# Tuning an antibody against an archaeal DUF1059 protein

The starting design is an antibody Fv of 232 residues, and modelling finds no reliable way for it to sit on its target, a DUF1059 domain-containing protein from Archaea.

Target sequence: MFYISCTYKIMATFLYKCRDVGYDCGFEFSAHSRDDLMPRIRIHSRYAHNIYEMTDEMKKKVEEAIKQID

Starting design: VH: EVQLVQSGAEVKKPGESLKISCKGSGYTFTDYWIGWVRQMPGKGLEWMGMINPRSSITYYSEKFKVQVTISADKSISTAYLQWSSLKASDTAMYYCARLSDWDYGAYDYWGQGTLVTVSS VL: DIVMTQTPLSLSVTPGQPASISCRSSQSLLDSDGDLFLHWYLQKPGQSPQLLIYEASNRASGVPDRFSGSGSGTDFTLKISRVEAEDVGVYYCMQNLRRSSTFGQGTKVEIK

Predicted starting complex, target first:
């Protein structure tokens, strides 16, 4: 008799809320990695807040605002 | 369901003015830029410009900067493309498209097009 | 203005065979954060354009996995692993690195 071992992958969920970095903005985005979030946050900042290049300070604030919710 | 619905086809004479429209529905209109794209008969796509309906910030292609005006009325979820004096060379299909600023910065939904014919 | 150059301008493909379309930009489309501002659109006969690939390599929702995009800097490629009849139309690359955008000339794909 063969047993199939089912190892469920724990999928982390990371959440960013634009309001958490000081904008009066309803943008929220979640992803399974921080690396998947950052490009979306940059695109949103470009078009919603006219930020075509984030400063190192802003990048740090954004990264600190990302929360794991699983 | 996201929709961009454009005004109907136009037949005009050189020298006449024209304003065509693009109405967005099924999403928050002010969250997305609206771009305008020209396609001359049998030719490729040409980006004309775009507007942010929330801020009214507008960018133009250098080719079209003095030829057209792009505007929006956010209270009725509508963007416009306007000529003060049409030329025969303005005969083309005109598309509007919405630029995503939530996800990936690409034009993800397009209107059905407005055919403008300018002939004497 | 950033000039976008597509090759070939026309392509006749036997059904089930691969197709490859090149797009070259006059300036790098990779920004200082590592984002690529190159997108691919398909315009099927008599239809509005539709988004196919965004940011060089990501398929838009509902796009079959036979479509793939690659490239960086100034050289980009769209590949269709097995061309089907529904893939006929004109393919455009587009850049929006800054506040203005530019389309390539288009590549017409036909079945032969």
């Amino acid at each position: 008799m063969f047993y199939i071992s089912c190892t469920y992958k724990i999928m982390a969920t990371f959440l960013y809320k634009c309001r958490d970095v000081g904008y009066d903005c309803g943008f929220e985005f979640s992803a399974h990695s921080r690396d998947d979030l950052m490009p979306r946050i940059r695109i949103h900042s470009r078009y919603a807040h006219n930020i075509y290049e984030m400063t190192d300070e802003m990048k740090k604030k954004v990264e600190e605002a990302i929360k794991q919710i699983d | 369901e996201v929709q961009l619905v454009q005004s109907g086809a136009e037949v005009k004479k050189p020298g006449e003015s024209l304003k065509i429209s693009c109405k967005g529905s099924g999403y928050t209109f002010t969250d997305y830029w609206i771009g305008w794209v020209r396609q001359m008969p049998g030719k490729g796509l040409e980006w004309m410009g775009m507007i942010n309906p929330r801020s009214s910030i507008t960018y133009y292609s250098e080719k079209f900067k003095v030829q057209v005006t792009i505007s929006a009325d956010k209270s009725i979820s509508t963007a416009y493309l306007q000529w003060s004096s049409l030329k025969a060379s303005d005969t083309a299909m005109y598309y509007c498209a919405r630029l995503s600023d939530w996800d990936y910065g690409a034009y993800d939904y397009w209107g059905q097009g407005t055919l403008v014919t300018v002939s004497s | 203005d950033i000039v976008m150059t597509q090759t070939p301008l026309s392509l006749s493909v036997t059904p089930g065979q691969p197709a490859s379309i090149s797009c070259r930009s006059s300036q790098s489309l990779l920004d200082s954060d590592g984002d690529l501002f190159l997108h691919w659109y398909l315009q099927k006969p008599g239809q509005s354009p539709q988004l196919l690939i965004y940011e060089a390599s990501n398929r838009a929702s509902g796009v079959p996995d036979r479509f793939s995009g690659s490239g960086s800097g100034t050289d980009f490629t769209l590949k269709i692993s097995r061309v089907e009849a529904e893939d006929v139309g004109v393919y455009y690359c587009m850049q929006n690195l800054r506040r203005s955008s530019t389309f390539g000339q288009g590549t017409k794909v036909e079945i032969k």

Binder residues are marked HC (heavy chain) or LC (light chain) and numbered sequentially along each chain. All structures and outcomes here are computed predictions, untested by experiment.

## CDR-H3 and CDR-L1

Trial 1. What is the impact of HC L99Y on binding strength?

Prediction: Binding strength decreases. The substitution puts a larger, aromatic side chain in place of a CDR-H3 leucine. Neither version has a dependable pose, so contacts cannot explain the loss. The starting design remains the baseline, meaning the best design so far.

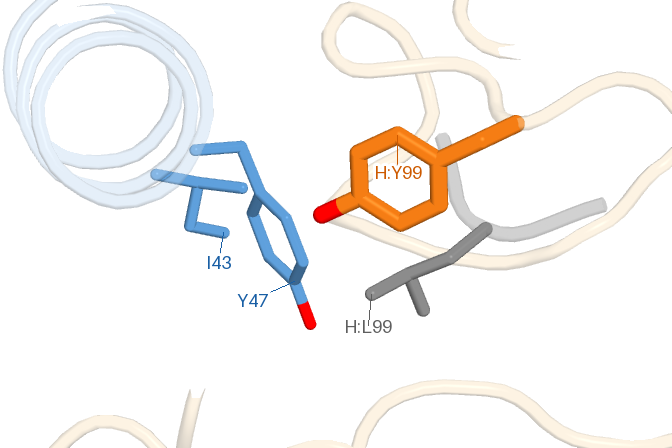
HC L99Y is shown with target I43 and Y47, with the old side chain gray, the new one orange and target residues blue. In every panel, a dashed line is a polar contact in that particular model; the text goes by what most predictions agree on, which may be fewer bonds.

Trial 2. Should the LC F37H variant bind the target worse than the baseline?

Prediction: Yes, it should bind worse. Histidine gives this CDR-L1 position a smaller, more polar ring. The binder's placement is still uncertain, leaving no contacts to interpret, and phenylalanine stays.

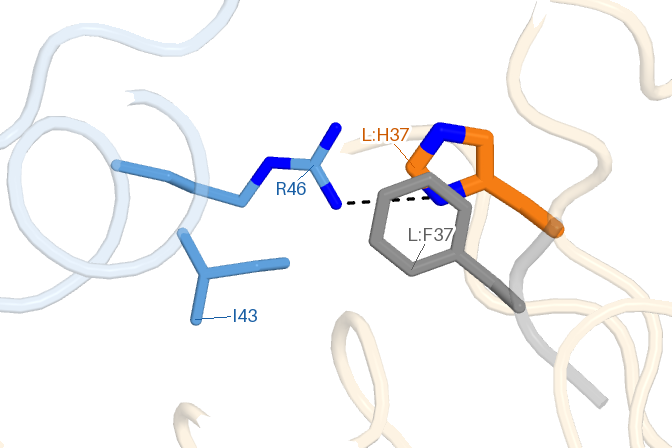
LC F37H is shown with target I43 and R46.

Trial 3. Could HC W102Y boost affinity for the target?

Prediction: No, binding likely stays level. One aromatic residue replaces another in CDR-H3 without settling how the antibody docks. The baseline keeps its tryptophan.

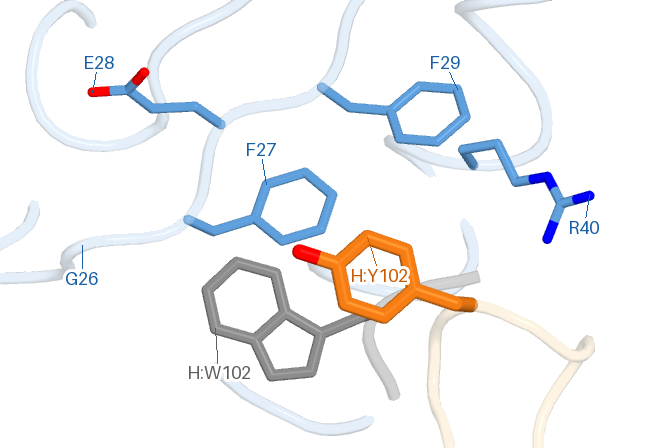
HC W102Y is shown with target F27, E28, F29 and R40.

Trial 4. How do HC D101N and LC R99K together affect binding strength?

Prediction: Binding strength increases. A credible pose now emerges, with HC N101 in CDR-H3 resting against target Y47 and LC K99 in CDR-L3 against target Y52. Asparagine keeps roughly the shape of aspartate without its charge, which may suit an aromatic neighbour, while lysine keeps arginine's charge on a slimmer tip. Neither substitution can be credited alone, and both enter the baseline.

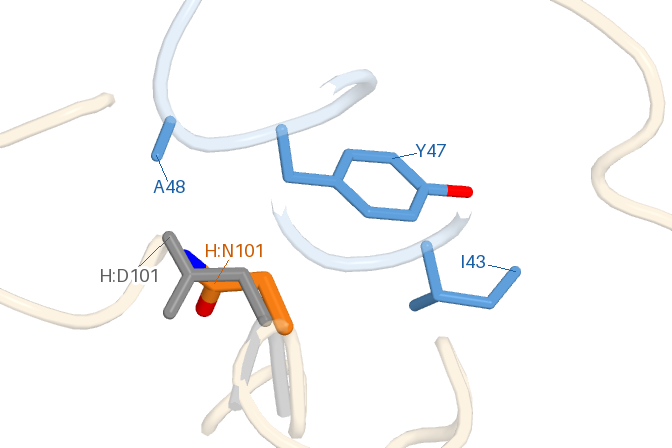
HC D101N is shown with target I43, Y47 and A48.

## The light-chain loops

Trial 5. In deciding what to keep, should we expect LC L36I to bind worse than the baseline?

Prediction: No, it should bind better. Neither leucine nor isoleucine at this CDR-L1 position makes lasting contact with the target, and a salt bridge from LC D31 to target R46 drops out. The contacts do not explain the gain, though a side chain that branches nearer the backbone might alter the loop's shape. Isoleucine is carried forward.

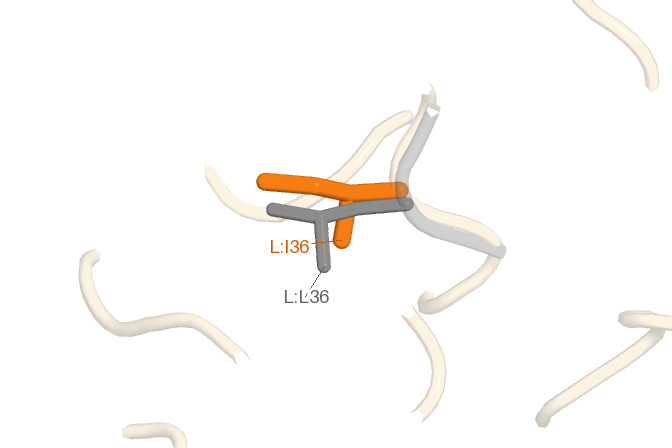
LC L36I is shown with no target residue close enough to draw.

Trial 6. Could LC R98K strengthen the binder's hold on the target?

Prediction: No, binding likely stays about the same. Both positively charged side chains only graze target R46 and Y52 from CDR-L3, which may be why the exchange matters so little. Arginine is retained.

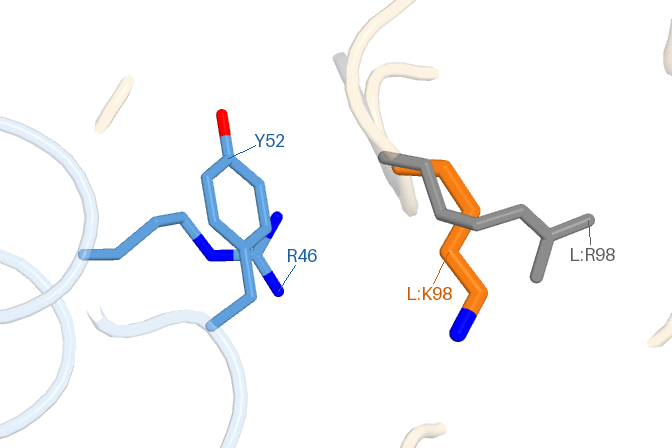
LC R98K is shown with target R46 and Y52.

## Around the target helix bearing Y47

Trial 7. What does HC W33Q do to binding strength?

Prediction: Binding strength increases greatly. In CDR-H1, tryptophan lies against target Y47 and hydrogen-bonds to its backbone. Glutamine gives up the packing but preserves the bond.

CDR-H2 also gains contacts: HC N52 forms hydrogen bonds to target N50 and the backbone of target A48, and HC I57 settles against target N50. A salt bridge between LC D33 and target K59 is lost. A plausible reading is that a slender polar side chain satisfies the target backbone while leaving room for the neighbouring loop to close in. HC Q33 joins the baseline.

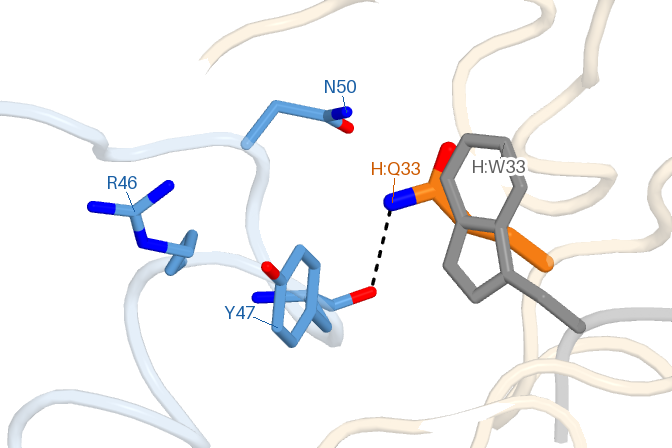
HC W33Q is shown with target R46, Y47 and N50.

Trial 8. Would the HC G105P variant bind less well than this baseline?

Prediction: Yes, it should bind less well. The CDR-H3 glycine only brushes target I43 and Y47, whereas proline presses against I43. The bridge from LC D33 to target K59 returns, but HC D103 loses its backbone hydrogen bond to target R40. The loop may need the small size or backbone freedom of glycine, which is kept.

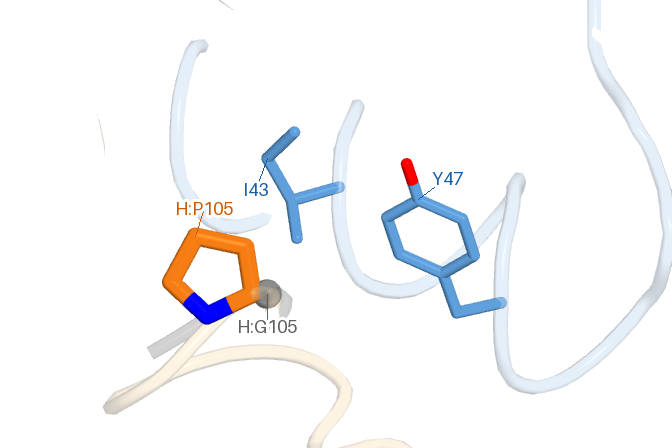
HC G105P is shown with target I43 and Y47.

Trial 9. Could LC D31Y combined with LC E55V raise affinity?

Prediction: No, the pair likely reduces binding. In the current baseline, LC D31 in CDR-L1 again has its salt bridge to target R46, and LC E55 in CDR-L2 has one to target R40. The new tyrosine instead packs against and hydrogen-bonds to target E53, while the valine finds no stable partner.

Elsewhere, HC N101 loses packing and a hydrogen bond with target H44, and HC D103 loses its backbone bond to target R40. New contacts with target F27, R42 and N50 apparently do not compensate. Taking acidic partners away from an arginine-rich surface is a likely cause, although the two effects cannot be separated. Both substitutions are dropped.

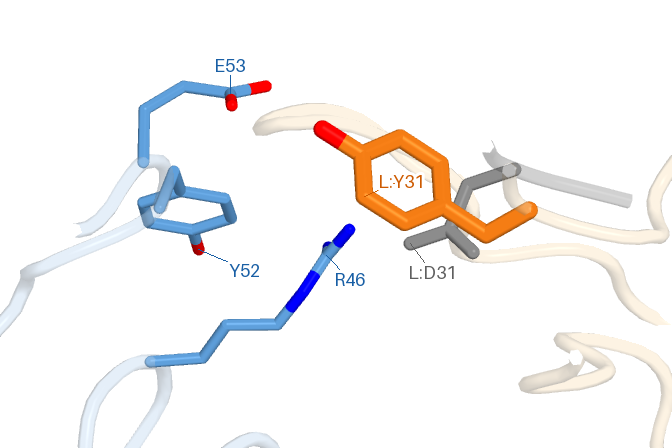
LC D31Y is shown with target R46, Y52 and E53.

Trial 10. What is the combined impact of HC Q33W and HC N101V?

Prediction: Binding strength decreases sharply. Tryptophan regains its packing against target Y47, but HC N52 loses its hydrogen bonds to target A48 and N50, and HC Y59 leaves target Y52. Valine retains the backbone bond to target H44 and contact with Y47, yet its nonpolar side chain cannot reproduce asparagine's hydrogen bond to H44. Trial 7 suggests that tryptophan accounts for some of the loss, while valine's share is unknown. The baseline stands.

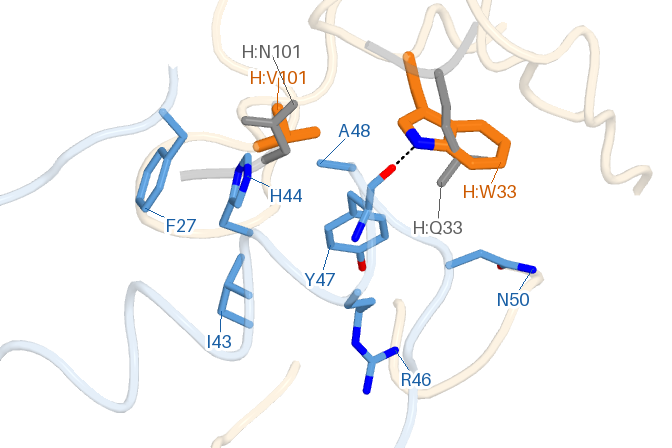
HC Q33W and HC N101V are shown with target H44, Y47, A48 and N50.

## The CDR3 loops and their neighbours

Trial 11. Should we expect HC W102V to bind worse than the baseline?

Prediction: No, it should bind about as well. Valine packs against target F27, as the much larger tryptophan does. Next door, HC D103 trades its backbone hydrogen bond to target R40 for a salt bridge with the same residue. Together with the earlier tyrosine result, this suggests that the position tolerates hydrophobic side chains of different sizes. With no clear gain, tryptophan stays.

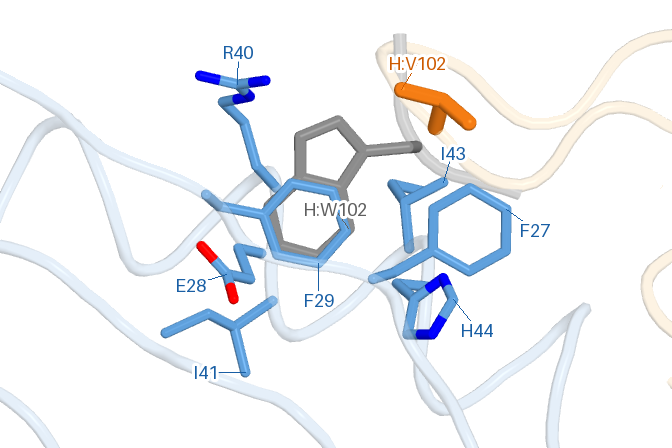
HC W102V is shown with target F27, F29, R40 and H44.

Trial 12. Could HC Y32W together with HC G105I improve binding?

Prediction: No, they likely weaken it severely. HC Y32 in CDR-H1 has no persistent target contact, and HC G105 just skims target I43 and Y47. With both enlarged, the antibody can no longer be placed reliably. Isoleucine may crowd the helix or distort CDR-H3, but the tryptophan could also contribute. Neither is kept.

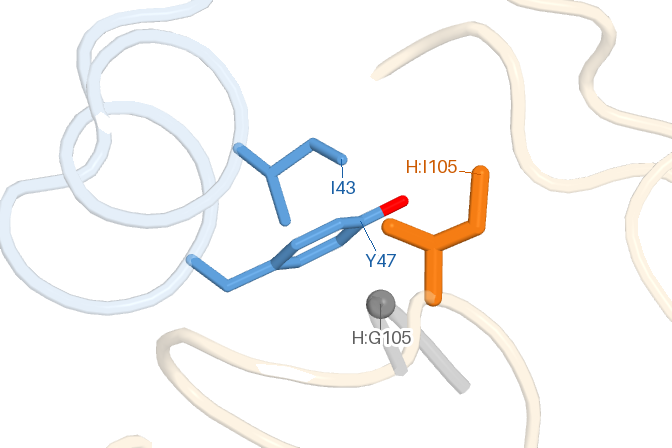
HC G105I is shown with target I43 and Y47.

Trial 13. How does HC G105T alone change binding strength?

Prediction: Binding strength decreases. Threonine turns glycine's glancing contact with target I43 and Y47 into packing, and HC N101 gains contact with target F27. These additions do not explain the loss. As with proline, the cost may lie in fitting a side chain where the loop prefers none. Glycine remains.

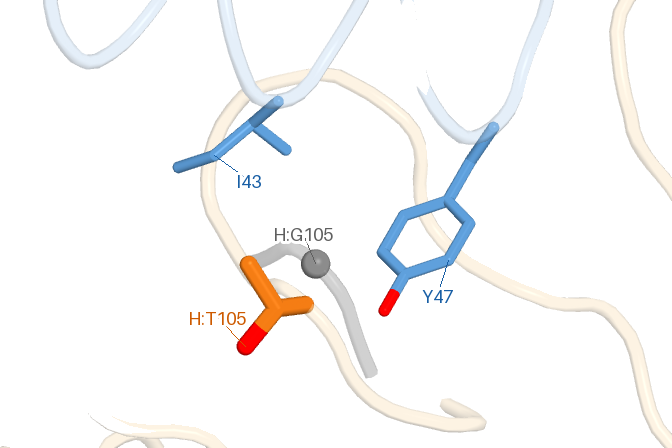
HC G105T is shown with target I43 and Y47.

Trial 14. Is the LC K99G variant likely to bind worse than the baseline?

Prediction: Yes, far worse. Lysine lies against target Y52, which glycine hardly reaches, and the backbone bond from HC D103 to target R40 also disappears. A long carbon chain with a positive tip suits an aromatic ring, so removing it probably costs useful contact and may loosen CDR-L3. Lysine is retained.

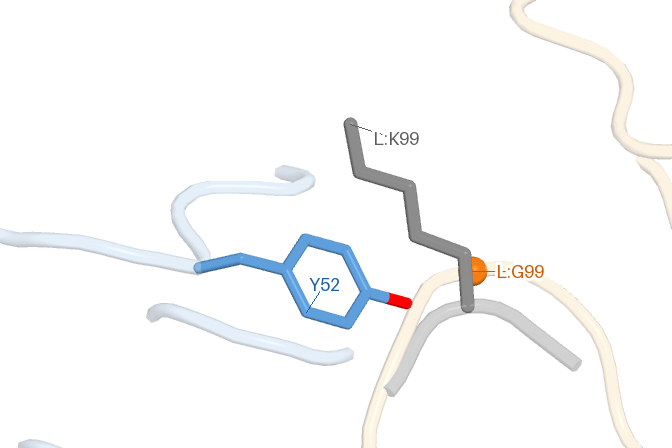
LC K99G is shown with target Y52.

Trial 15. Could HC Q33V with HC N101I boost affinity?

Prediction: No, the pair likely reduces binding. Both new side chains rest on target Y47, but HC position 33 loses its hydrogen bond to the Y47 backbone, and HC position 101 loses its bonds to target H44 and its packing with H44 and A48. Also gone are the links from HC N52 to target N50 and HC Y59 to target Y52, and the salt bridge from LC D33 to target R42.

Fresh hydrogen bonds to target R46 and Y47 and a bridge to target K59 seem insufficient. Hydrophobic packing appears a poor replacement for this polar network, though neither substitution is isolated. The baseline is unchanged.

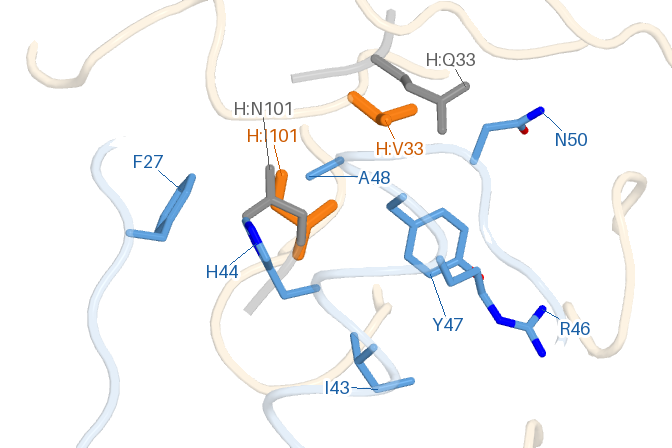
HC Q33V and HC N101I are shown with target H44, Y47, A48 and N50.

## The whole interface

The best design overall comes from trial 7 and carries HC W33Q, HC D101N, LC L36I and LC R99K. It has a confidently modelled interface and is predicted to bind far better than the start.

Final design: VH: EVQLVQSGAEVKKPGESLKISCKGSGYTFTDYQIGWVRQMPGKGLEWMGMINPRSSITYYSEKFKVQVTISADKSISTAYLQWSSLKASDTAMYYCARLSNWDYGAYDYWGQGTLVTVSS VL: DIVMTQTPLSLSVTPGQPASISCRSSQSLLDSDGDIFLHWYLQKPGQSPQLLIYEASNRASGVPDRFSGSGSGTDFTLKISRVEAEDVGVYYCMQNLRKSSTFGQGTKVEIK

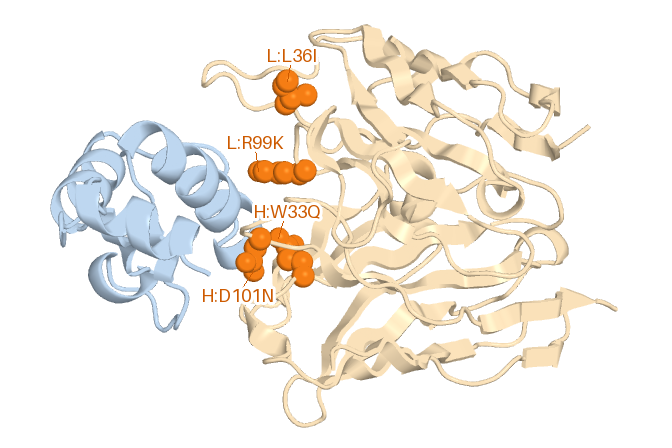
The final complex is shown with the target pale blue, the binder pale orange and side chains that differ from the start as orange spheres.

Around target H44, Y47, A48 and N50, the predictions favor neutral polar side chains that can form hydrogen bonds: HC Q33, HC N52, HC N101 and LC N96. For the target's arginines they favor acidic partners, with LC E55 meeting R40, LC D33 and LC D35 meeting R42, and LC D31 meeting R46.

Packing completes the modelled interface. The favored residues are HC L99 against target Y47, LC F37 against target I43 and R46, and the long LC K99, joined by HC Y59, against target Y52. HC position 102, facing target F27, accepts a large or small hydrophobic residue, and LC position 36 does better with isoleucine despite having no steady target contact.

The predictions argue against tryptophan at HC position 33, replacing HC G105, stripping away the LC K99 side chain, removing the LC D31 and LC E55 charges together, or making HC positions 33 and 101 both hydrophobic. On this target, they favor keeping the hydrogen bonds and arginine pairings over adding bulk against the helix.